# Design review: an antibody Fv against the uS3 KH domain

The target was the KH type-2 domain of small ribosomal subunit protein uS3 from Methanothermobacter thermautotrophicus.

Target sequence: IDEYLEKELERAGYGGMDVQVTPMGTMVVVYAERPGMVIGRGGKTVRAITQKLKNKFDLENPQVEVKEVD

Starting Fv: VH: EVQLVESGGGLVQPGRSLRLSCTASGFTFSDYFYSWVRQAPGKGLEWVAEIESLVEGIHTEYAESVKGRFTISRDDSKSIVYLQMNSLRTEDTALYYCTRIDWAFDRRTYIVYYYMDVWGKGTTVTVSS VL: DIQMTQSPSSVSASVGDRVTITCRASQSVGKKVNWYQQKPGKAPKLLIYAASSLYSGVPSRFSGSGSGTDFTLTISSLQPEDFASYFCQQTYSDAITFGGGTKVEME

Here is the predicted structure of the unmutated complex.
């Protein structure tokens, strides 16, 4: 997952990720220097990333949370 | 000095084409989104088009009034935003502003708020018989 | 498209007055409303983003409030340089829209 996100989010200044597995599903926390490029107006870009993670890694009910790199 | 400078405006007949250019300086061009906003004489502001550099690729949006006729593009190597305007109509007559789009990220809610923080002085397009 | 209805269309005021401008969205836009100032012959300038956040360098006499459909811009004590037109803007939908503008002019 980390290598995949590093490539996909390069333009946004990828800063790493954390994965949290819960009974409700998989939370993927993504760090970026430019969160606006990851999320997009209306959130459609982050939803597209979430769907790609689900498909590529067969994740159960994945959710993506974006945090800004300090 | 952070600056956007528009060019390419002029007087043209209906049905003709023009290409506007917006040259950016004083900041890292690839870090931002851009838009065109126009203002007809004595009227308010009308958003025309937006170009976003997203991780999934370049995304564009258009006002319904210009969709299919106008094309926004960007050349990051030259720090230029373009607006190709085809099939011009008299109602396209306006002062055209180039804008830089930045955002604020709310770390508590993870919501991104977009805004136009840099505006050029505009370039005038007049469409008249 | 989301219509932004701005009122009043004009207001006459004196230096020192408190001026309030309202903007109503045709559907909820959360807090995704910005405010711009435009002086005659000049490009607009950003004042407020995210409904209530003051943009860098903007005097503190400007404030914004609202969420959902109803938004206000307030100038607490009008200064001579504040005679201008003001526009709200929503960024919630794919199609960005502005309010019709409010002209603040000297009484």
């Amino acid at each position: 997952i980390d290598e995949y996100l590093e490539k996909e989010l390069e333009r946004a200044g990828y800063g790493g990720m954390d994965v949290q597995v819960t009974p409700m599903g998989t939370m993927v926390v993504v760090y970026a220097e430019r969160p606006g490029m990851v999320i997009g107006r209306g959130g459609k870009t982050v939803r597209a990333i979430t769907q790609k993670l689900k498909n590529k890694f067969d994740l159960e009910n994945p959710q993506v949370e974006v945090k800004e790199v300090d | 000095e952070v600056q956007l400078v528009e060019s390419g405006g002029g007087l043209v007949q209906p049905g003709r084409s023009l290409r506007l250019s917006c040259t950016a300086s004083g900041f890292t061009f690839s870090d931002y989104f851009y838009s065109w906003v126009r203002q007809a004489p004595g009227k308010g502001l009308e958003w025309v088009a937006e170009i976003e550099s997203l991780v999934e690729g370049i995304h564009t949006e258009y006002a319904e009034s210009v969709k299919g006729r106008f094309t926004i593009s960007r050349d990051d190597s030259k720090s230029i935003v373009y607006l190709q305007m085809n099939s011009l109509r008299t109602e396209d007559t306006a002062l055209y502003y180039c804008t830089r789009i930045d955002w604020a990220f709310d770390r508590r809610t993870y919501i991104v708020y977009y805004y136009m923080d840099v505006w050029g002085k505009g370039t005038t397009v007049t469409v008249s018989s | 498209d989301i219509q932004m209805t701005q009122s009043p269309s004009s207001v006459s005021a004196s230096v020192g007055d408190r001026v309030t401008i309202t903007c109503r969205a045709s559907q909820s836009v959360g807090k995704k409303v910005n405010w711009y100032q435009q002086k005659p012959g000049k490009a607009p300038k950003l004042l407020i983003y995210a409904a209530s956040s003051l943009y860098s360098g903007v005097p503190s006499r400007f404030s914004g409030s609202g969420s959902g459909t109803d938004f206000t811009l307030t100038i607490s004590s009008l200064q001579p340089e504040d005679f201008a037109s003001y526009f709200c803007q929503q960024t919630y939908s794919d199609a960005i829209t502005f309010g019709g503008g409010t002209k603040v002019e000297m009484e």

All structures and outcomes described here were computed, and none was measured in an experiment.

## The site around target Arg41

The first variant was LC D94Q+I96D (LC and HC mark the binder's light and heavy chains, each numbered sequentially). In CDR-L3, LC Asp94 formed a salt bridge with target Lys44 and a backbone hydrogen bond to target Arg41, against which LC Ile96 packed. With this pair, the binder was predicted to hold the target less firmly, so the starting design remained the reference, the best design so far and the basis for the next variant. No reliable pose emerged. Putting a charge in place of a nonpolar contact may have disturbed the site, but neither change was tested alone.

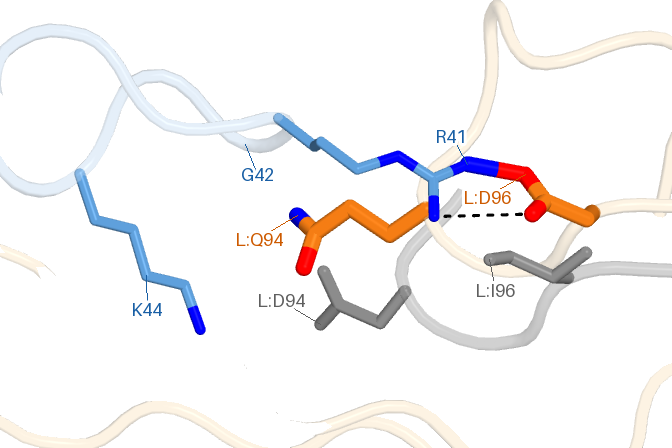
LC D94Q+I96D beside target Arg41, Gly42 and Lys44, with old side chains in gray, new ones in orange and target residues in blue. The close-ups each come from a single predicted structure, whose polar contacts are dashed; a bond that most other predictions lack is treated as absent in the text.

HC E50L replaced a CDR-H2 glutamate that formed a salt bridge with target Arg41. Following this change, the Fv was predicted to bind more weakly, and the glutamate stayed. The complex could not be modelled with confidence, but leucine cannot pair with a positive charge, so the missing salt bridge was the likely cause.

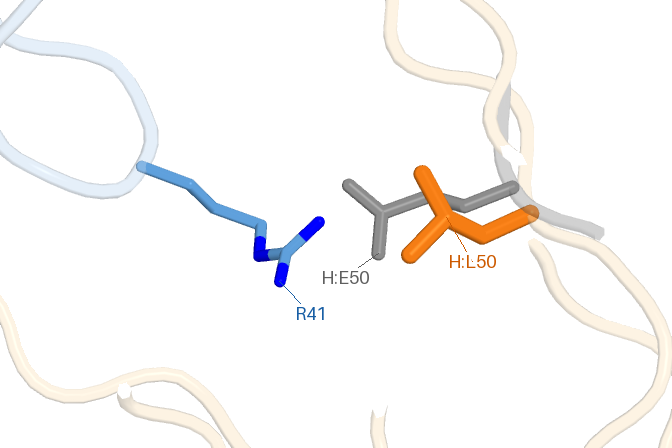
HC E50L beside target Arg41.

## CDR-H3 and the target strand

HC Y110G removed a tyrosine that hydrogen-bonded to target Glu65 and lay against both that residue and target Lys67. Introducing it raised predicted binding by a large margin, and this variant became the reference. HC Gly110 only grazed target Ile39, so direct contacts did not explain the gain. Glycine may have relieved crowding or allowed a more favorable loop shape.

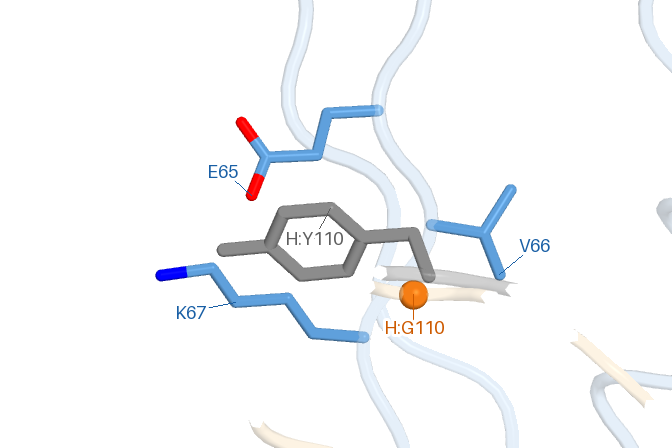
HC Y110G beside target Glu65, Val66 and Lys67.

## CDR-H1 and CDR-H2 at the target helices

HC F33L altered a CDR-H1 residue whose ring rested on target Met37. The binder with this change underperformed the reference in the predictions and was set aside. HC Leu33 made no consistent target contact. HC Asp31 lost its salt bridge to target Arg34, and HC Val55 lost its backbone bond to target Met37 and its contact with target Val38, although HC Ser30 and Ser53 gained backbone bonds to target Arg11. The ring probably filled space that leucine could not, helping to seat both loops.

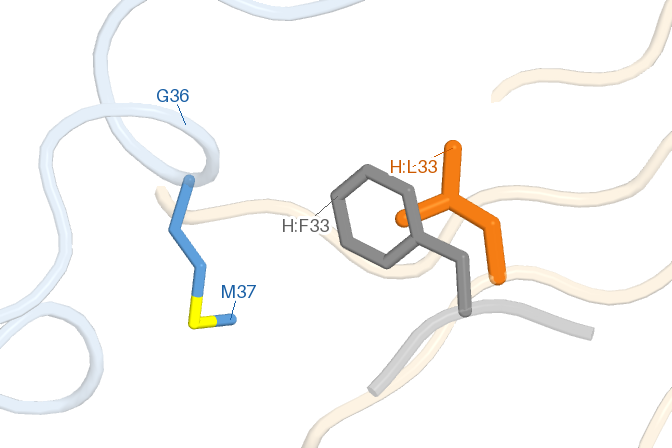
HC F33L beside target Gly36 and Met37.

HC E56D+G57I changed neighbors in CDR-H2, where Glu56 lay against target Thr45 and Ala48 and Gly57 scarcely reached target Arg11. Introduced together, they were a predicted improvement for binding, and both entered the reference. HC Ile57 packed against target Glu8, Ala48 and Ile49, and both new residues made backbone hydrogen bonds to target Glu8, despite the like charge of HC Asp56.

The surroundings shifted too. HC Ser30 came to rest on target Arg11, HC Glu52 traded its salt bridge with target Arg41 for packing and a bond to that residue's backbone, and HC Val55 lost its contact with target Leu9 and its backbone bond to target Met37. A hydrophobic side chain bridging the helices plausibly helped, though the credit belonged to the pair.

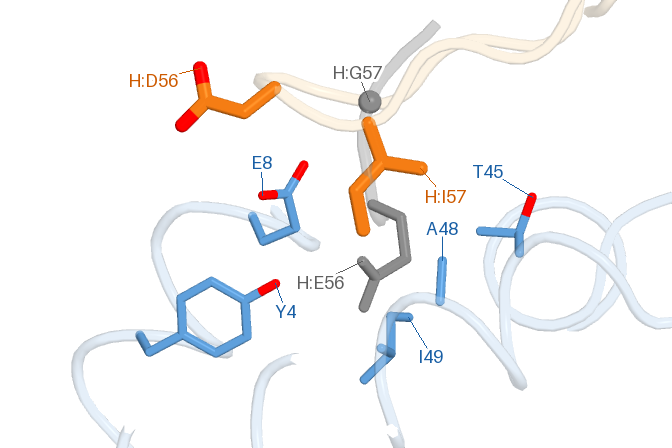
HC E56D+G57I near target Glu8, Thr45, Ala48 and Ile49, with the old binder laid onto the new pose.

HC L54I altered a leucine that touched target Glu8, Leu9, Met37 and Thr45 and bonded through its backbone to target Arg11. With this change, the modelled binder held the target less firmly, and the reference stood. HC Ile54 kept only target Leu9 and Met37, and HC Val55, Asp56 and Ile57 lost their backbone bonds to target Glu8. Branching closer to the backbone probably shifted the loop.

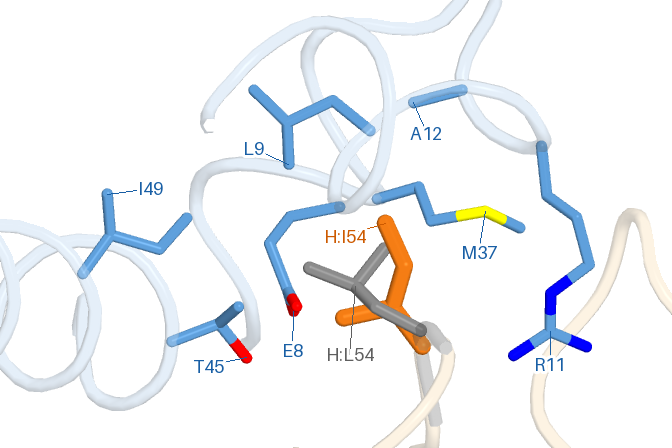
HC L54I among target Glu8, Leu9, Arg11, Met37 and Thr45.

HC L54W put a large aromatic ring in place of the same leucine. Following this change, predicted binding was weaker, so leucine was retained. HC Trp54 reached target Leu9, Arg11, Ala12, Met37 and Val38, but HC Val55 and Asp56 lost their backbone bonds to target Glu8. Both replacements thus suggested that leucine's shape let the adjoining backbone settle against target Glu8.

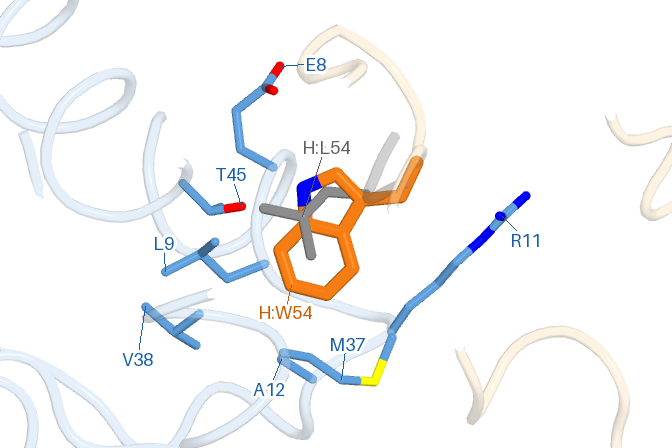
HC L54W among target Glu8, Leu9, Arg11, Ala12, Met37 and Val38.

HC D56N removed the charge from an aspartate that sat close to the acidic target Glu8 and bonded to it through the backbone. Introducing it left predicted binding about the same, and it was not carried forward. HC Asn56 kept the backbone bond and added a side-chain hydrogen bond to target Glu8. The apparent repulsion had probably cost little.

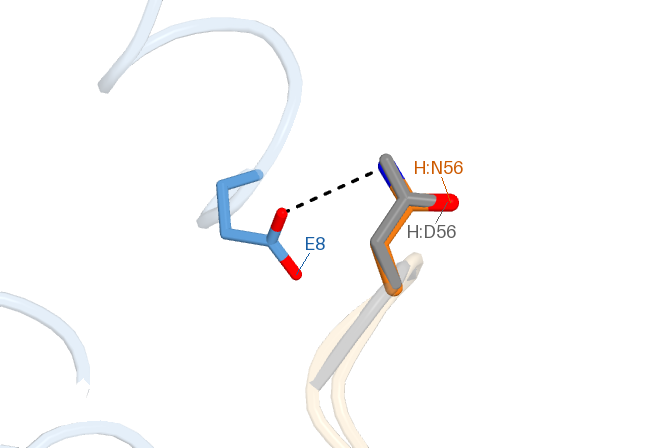
HC D56N beside target Glu8.

## The Arg41 loop and the CDR-H2 edge

LC S93G removed the side chain of a CDR-L3 residue whose backbone hydrogen-bonded to target Arg41. The binder with this change roughly matched the reference in predicted binding, and serine stayed. LC Gly93 made the same bond, which suggested that the side chain contributed little.

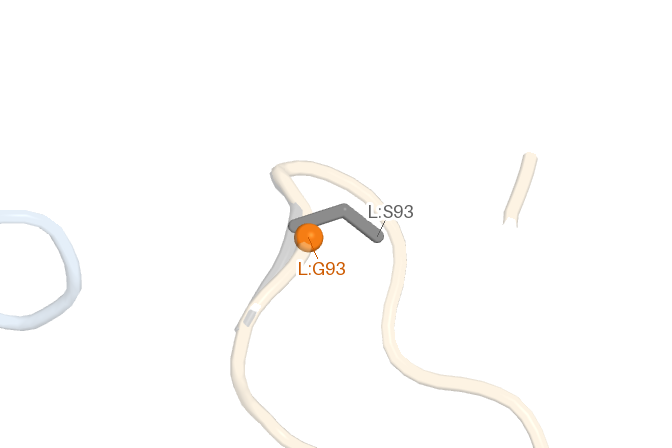
LC S93G, with no target residue near enough to be drawn.

HC D56Y+Y114E changed separate loops. HC Asp56 had its backbone bond to target Glu8, while HC Tyr114 in CDR-H3 bonded to the backbone of target Gly36 and Gly40 and lay across them and target Arg41. Introduced together, the changes were about neutral for predicted binding and were not kept.

HC Tyr56 preserved the backbone bond and packed against target Lys7 and Glu8, and HC Glu114 formed a salt bridge with target Arg41. However, the glycine contacts at that position disappeared, HC Trp103 left target Arg34, and LC Thr91 lost its bond to target Arg41. Gains and losses may have cancelled, so neither change could be assumed neutral alone.

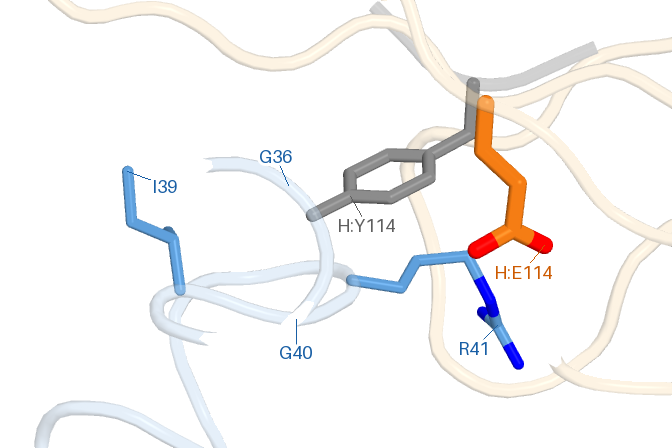
HC Y114E beside target Gly36, Ile39, Gly40 and Arg41.

LC I96V shortened the isoleucine that rested against target Arg41. With valine, the binder was predicted to hold the target about as firmly, and the reference was unchanged. LC Val96 only brushed the arginine, so close packing here seemed dispensable, at least while the side chain stayed nonpolar.

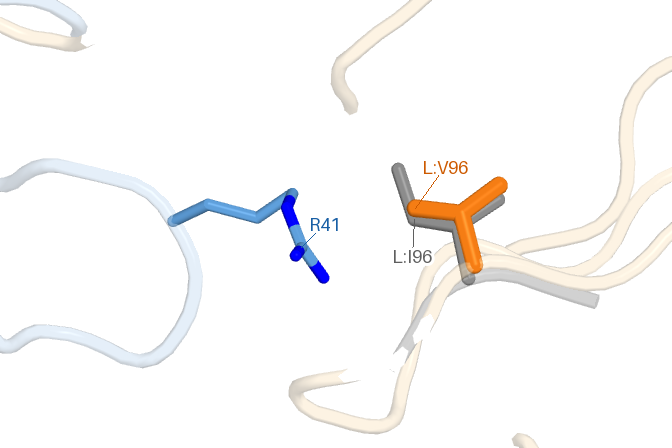
LC I96V beside target Arg41.

## The flanks at target Arg34 and Lys44

HC D31R reversed the charge of a CDR-H1 aspartate that packed against target Arg34 and formed a salt bridge with it. Following this change, the Fv was predicted to bind more strongly and became the reference. HC Arg31 formed a salt bridge with target Glu33 and a hydrogen bond to the backbone of target Arg11. It still lay against target Arg34 and bonded to it through its own backbone. The partners within reach of the longer side chain apparently outweighed the nearby positive charge.

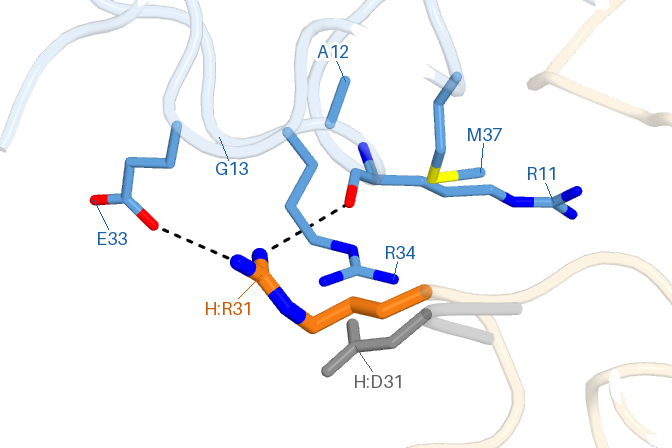
HC D31R among target Arg11, Glu33 and Arg34.

LC D94F replaced the aspartate that paired with target Lys44 and made a backbone bond to target Arg41. Introducing it left predicted binding essentially intact, and it was not adopted. LC Phe94 kept the backbone bond and lay against target Gly42 and Lys44, while HC Val55 lost contact with target Glu10. Either the new packing compensated or the salt bridge had added little.

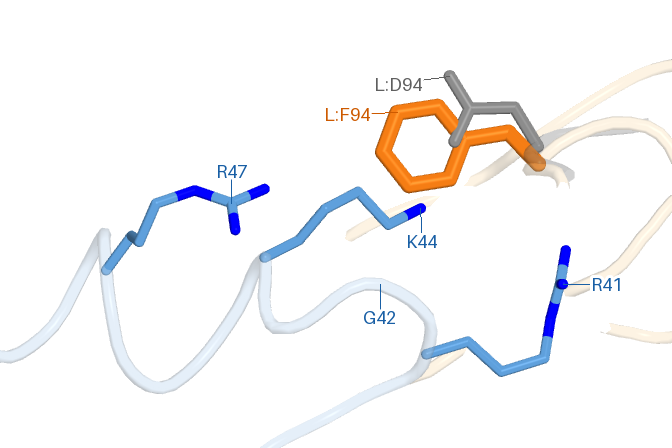
LC D94F beside target Arg41, Gly42, Lys44 and Arg47.

HC R31F+V112I changed the arginine that linked target Arg11, Glu33 and Arg34, along with a CDR-H3 valine that touched target Gly36 and Ile39. The binder with this pair fell far short of the reference in predicted binding and was dropped. HC Phe31 retained only the contacts with target Arg34. HC Ile112 added target Pro35, but HC Phe105 lost contact with target Ile39. Lost polar bonds and crowding in CDR-H3 could both have contributed, and no variant separated them.

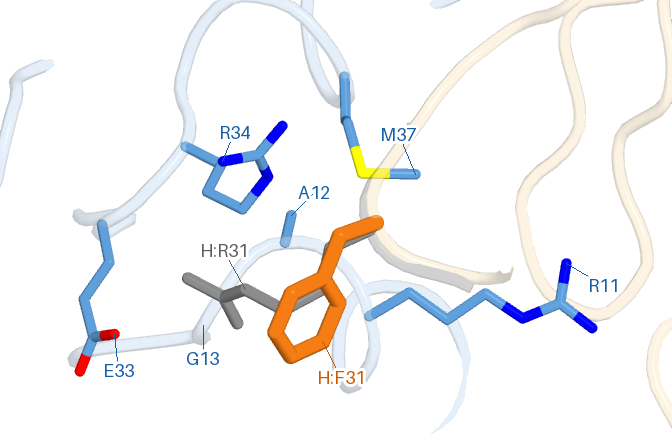
HC R31F among target Arg11, Glu33 and Arg34.

HC H59Q + LC D94V altered partners of target Lys44 on both chains. HC His59 bonded to its backbone and packed against it and target Thr45, while LC Asp94 paired with its charge. Introduced together, the changes were about neutral for computed binding, and the reference stood. HC Gln59 still touched target Lys44, and LC Val94 kept the backbone bond to target Arg41. The salt bridge again seemed dispensable, perhaps because HC Glu61 also paired with that lysine.

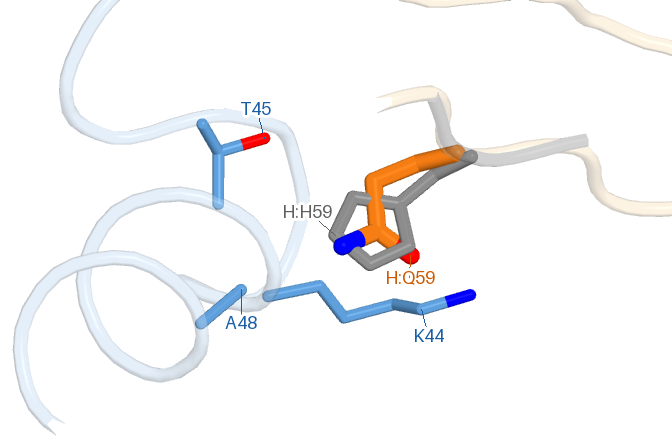
HC H59Q beside target Lys44, Thr45 and Ala48.

## The whole interface

The best design carried HC D31R+E56D+G57I+Y110G with an unchanged LC. Its predicted binding was far better than that of the start, and its interface was modelled with confidence.

Final Fv: VH: EVQLVESGGGLVQPGRSLRLSCTASGFTFSRYFYSWVRQAPGKGLEWVAEIESLVDIIHTEYAESVKGRFTISRDDSKSIVYLQMNSLRTEDTALYYCTRIDWAFDRRTGIVYYYMDVWGKGTTVTVSS VL: DIQMTQSPSSVSASVGDRVTITCRASQSVGKKVNWYQQKPGKAPKLLIYAASSLYSGVPSRFSGSGSGTDFTLTISSLQPEDFASYFCQQTYSDAITFGGGTKVEME

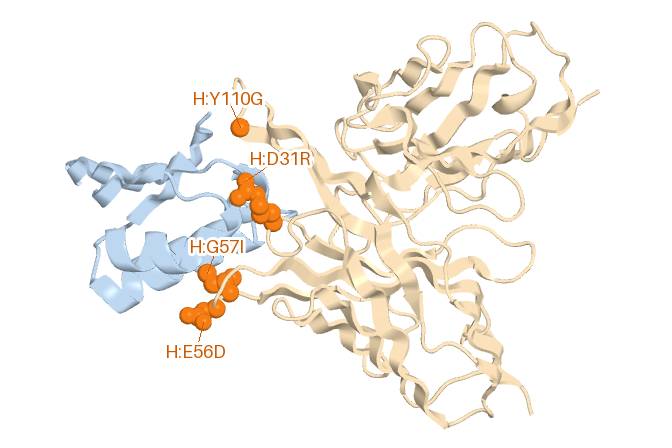
The whole final complex, with the target in pale blue, the binder in pale orange and the side chains that differ from the start as orange spheres.

The predictions favored a closely fitted hydrophobic center: an aromatic ring at HC 33 on target Met37, and leucine at HC 54 against target Leu9 and Met37. They also favored the CDR-H2 arrangement that came with HC Asp56 and Ile57, in which the backbone bonded to target Glu8 and the isoleucine met target Ala48 and Ile49. In CDR-H3, glycine was much preferred to tyrosine at HC 110. HC Trp103, Phe105, Val112 and Tyr114 covered the target surface from Arg34 to Arg41, though none was varied alone.

Among charged residues, the predictions favored an acid at HC 50 for target Arg41 and a long, basic arginine at HC 31 for target Glu33 and the Arg11 backbone. HC 56, LC 93 and LC 94, which bonded through their backbones, tolerated other side chains, and LC 96 accepted valine. The changes to avoid were leucine at HC 33 or HC 50, a beta-branched or bulky residue at HC 54, and the pairs LC D94Q+I96D and HC R31F+V112I.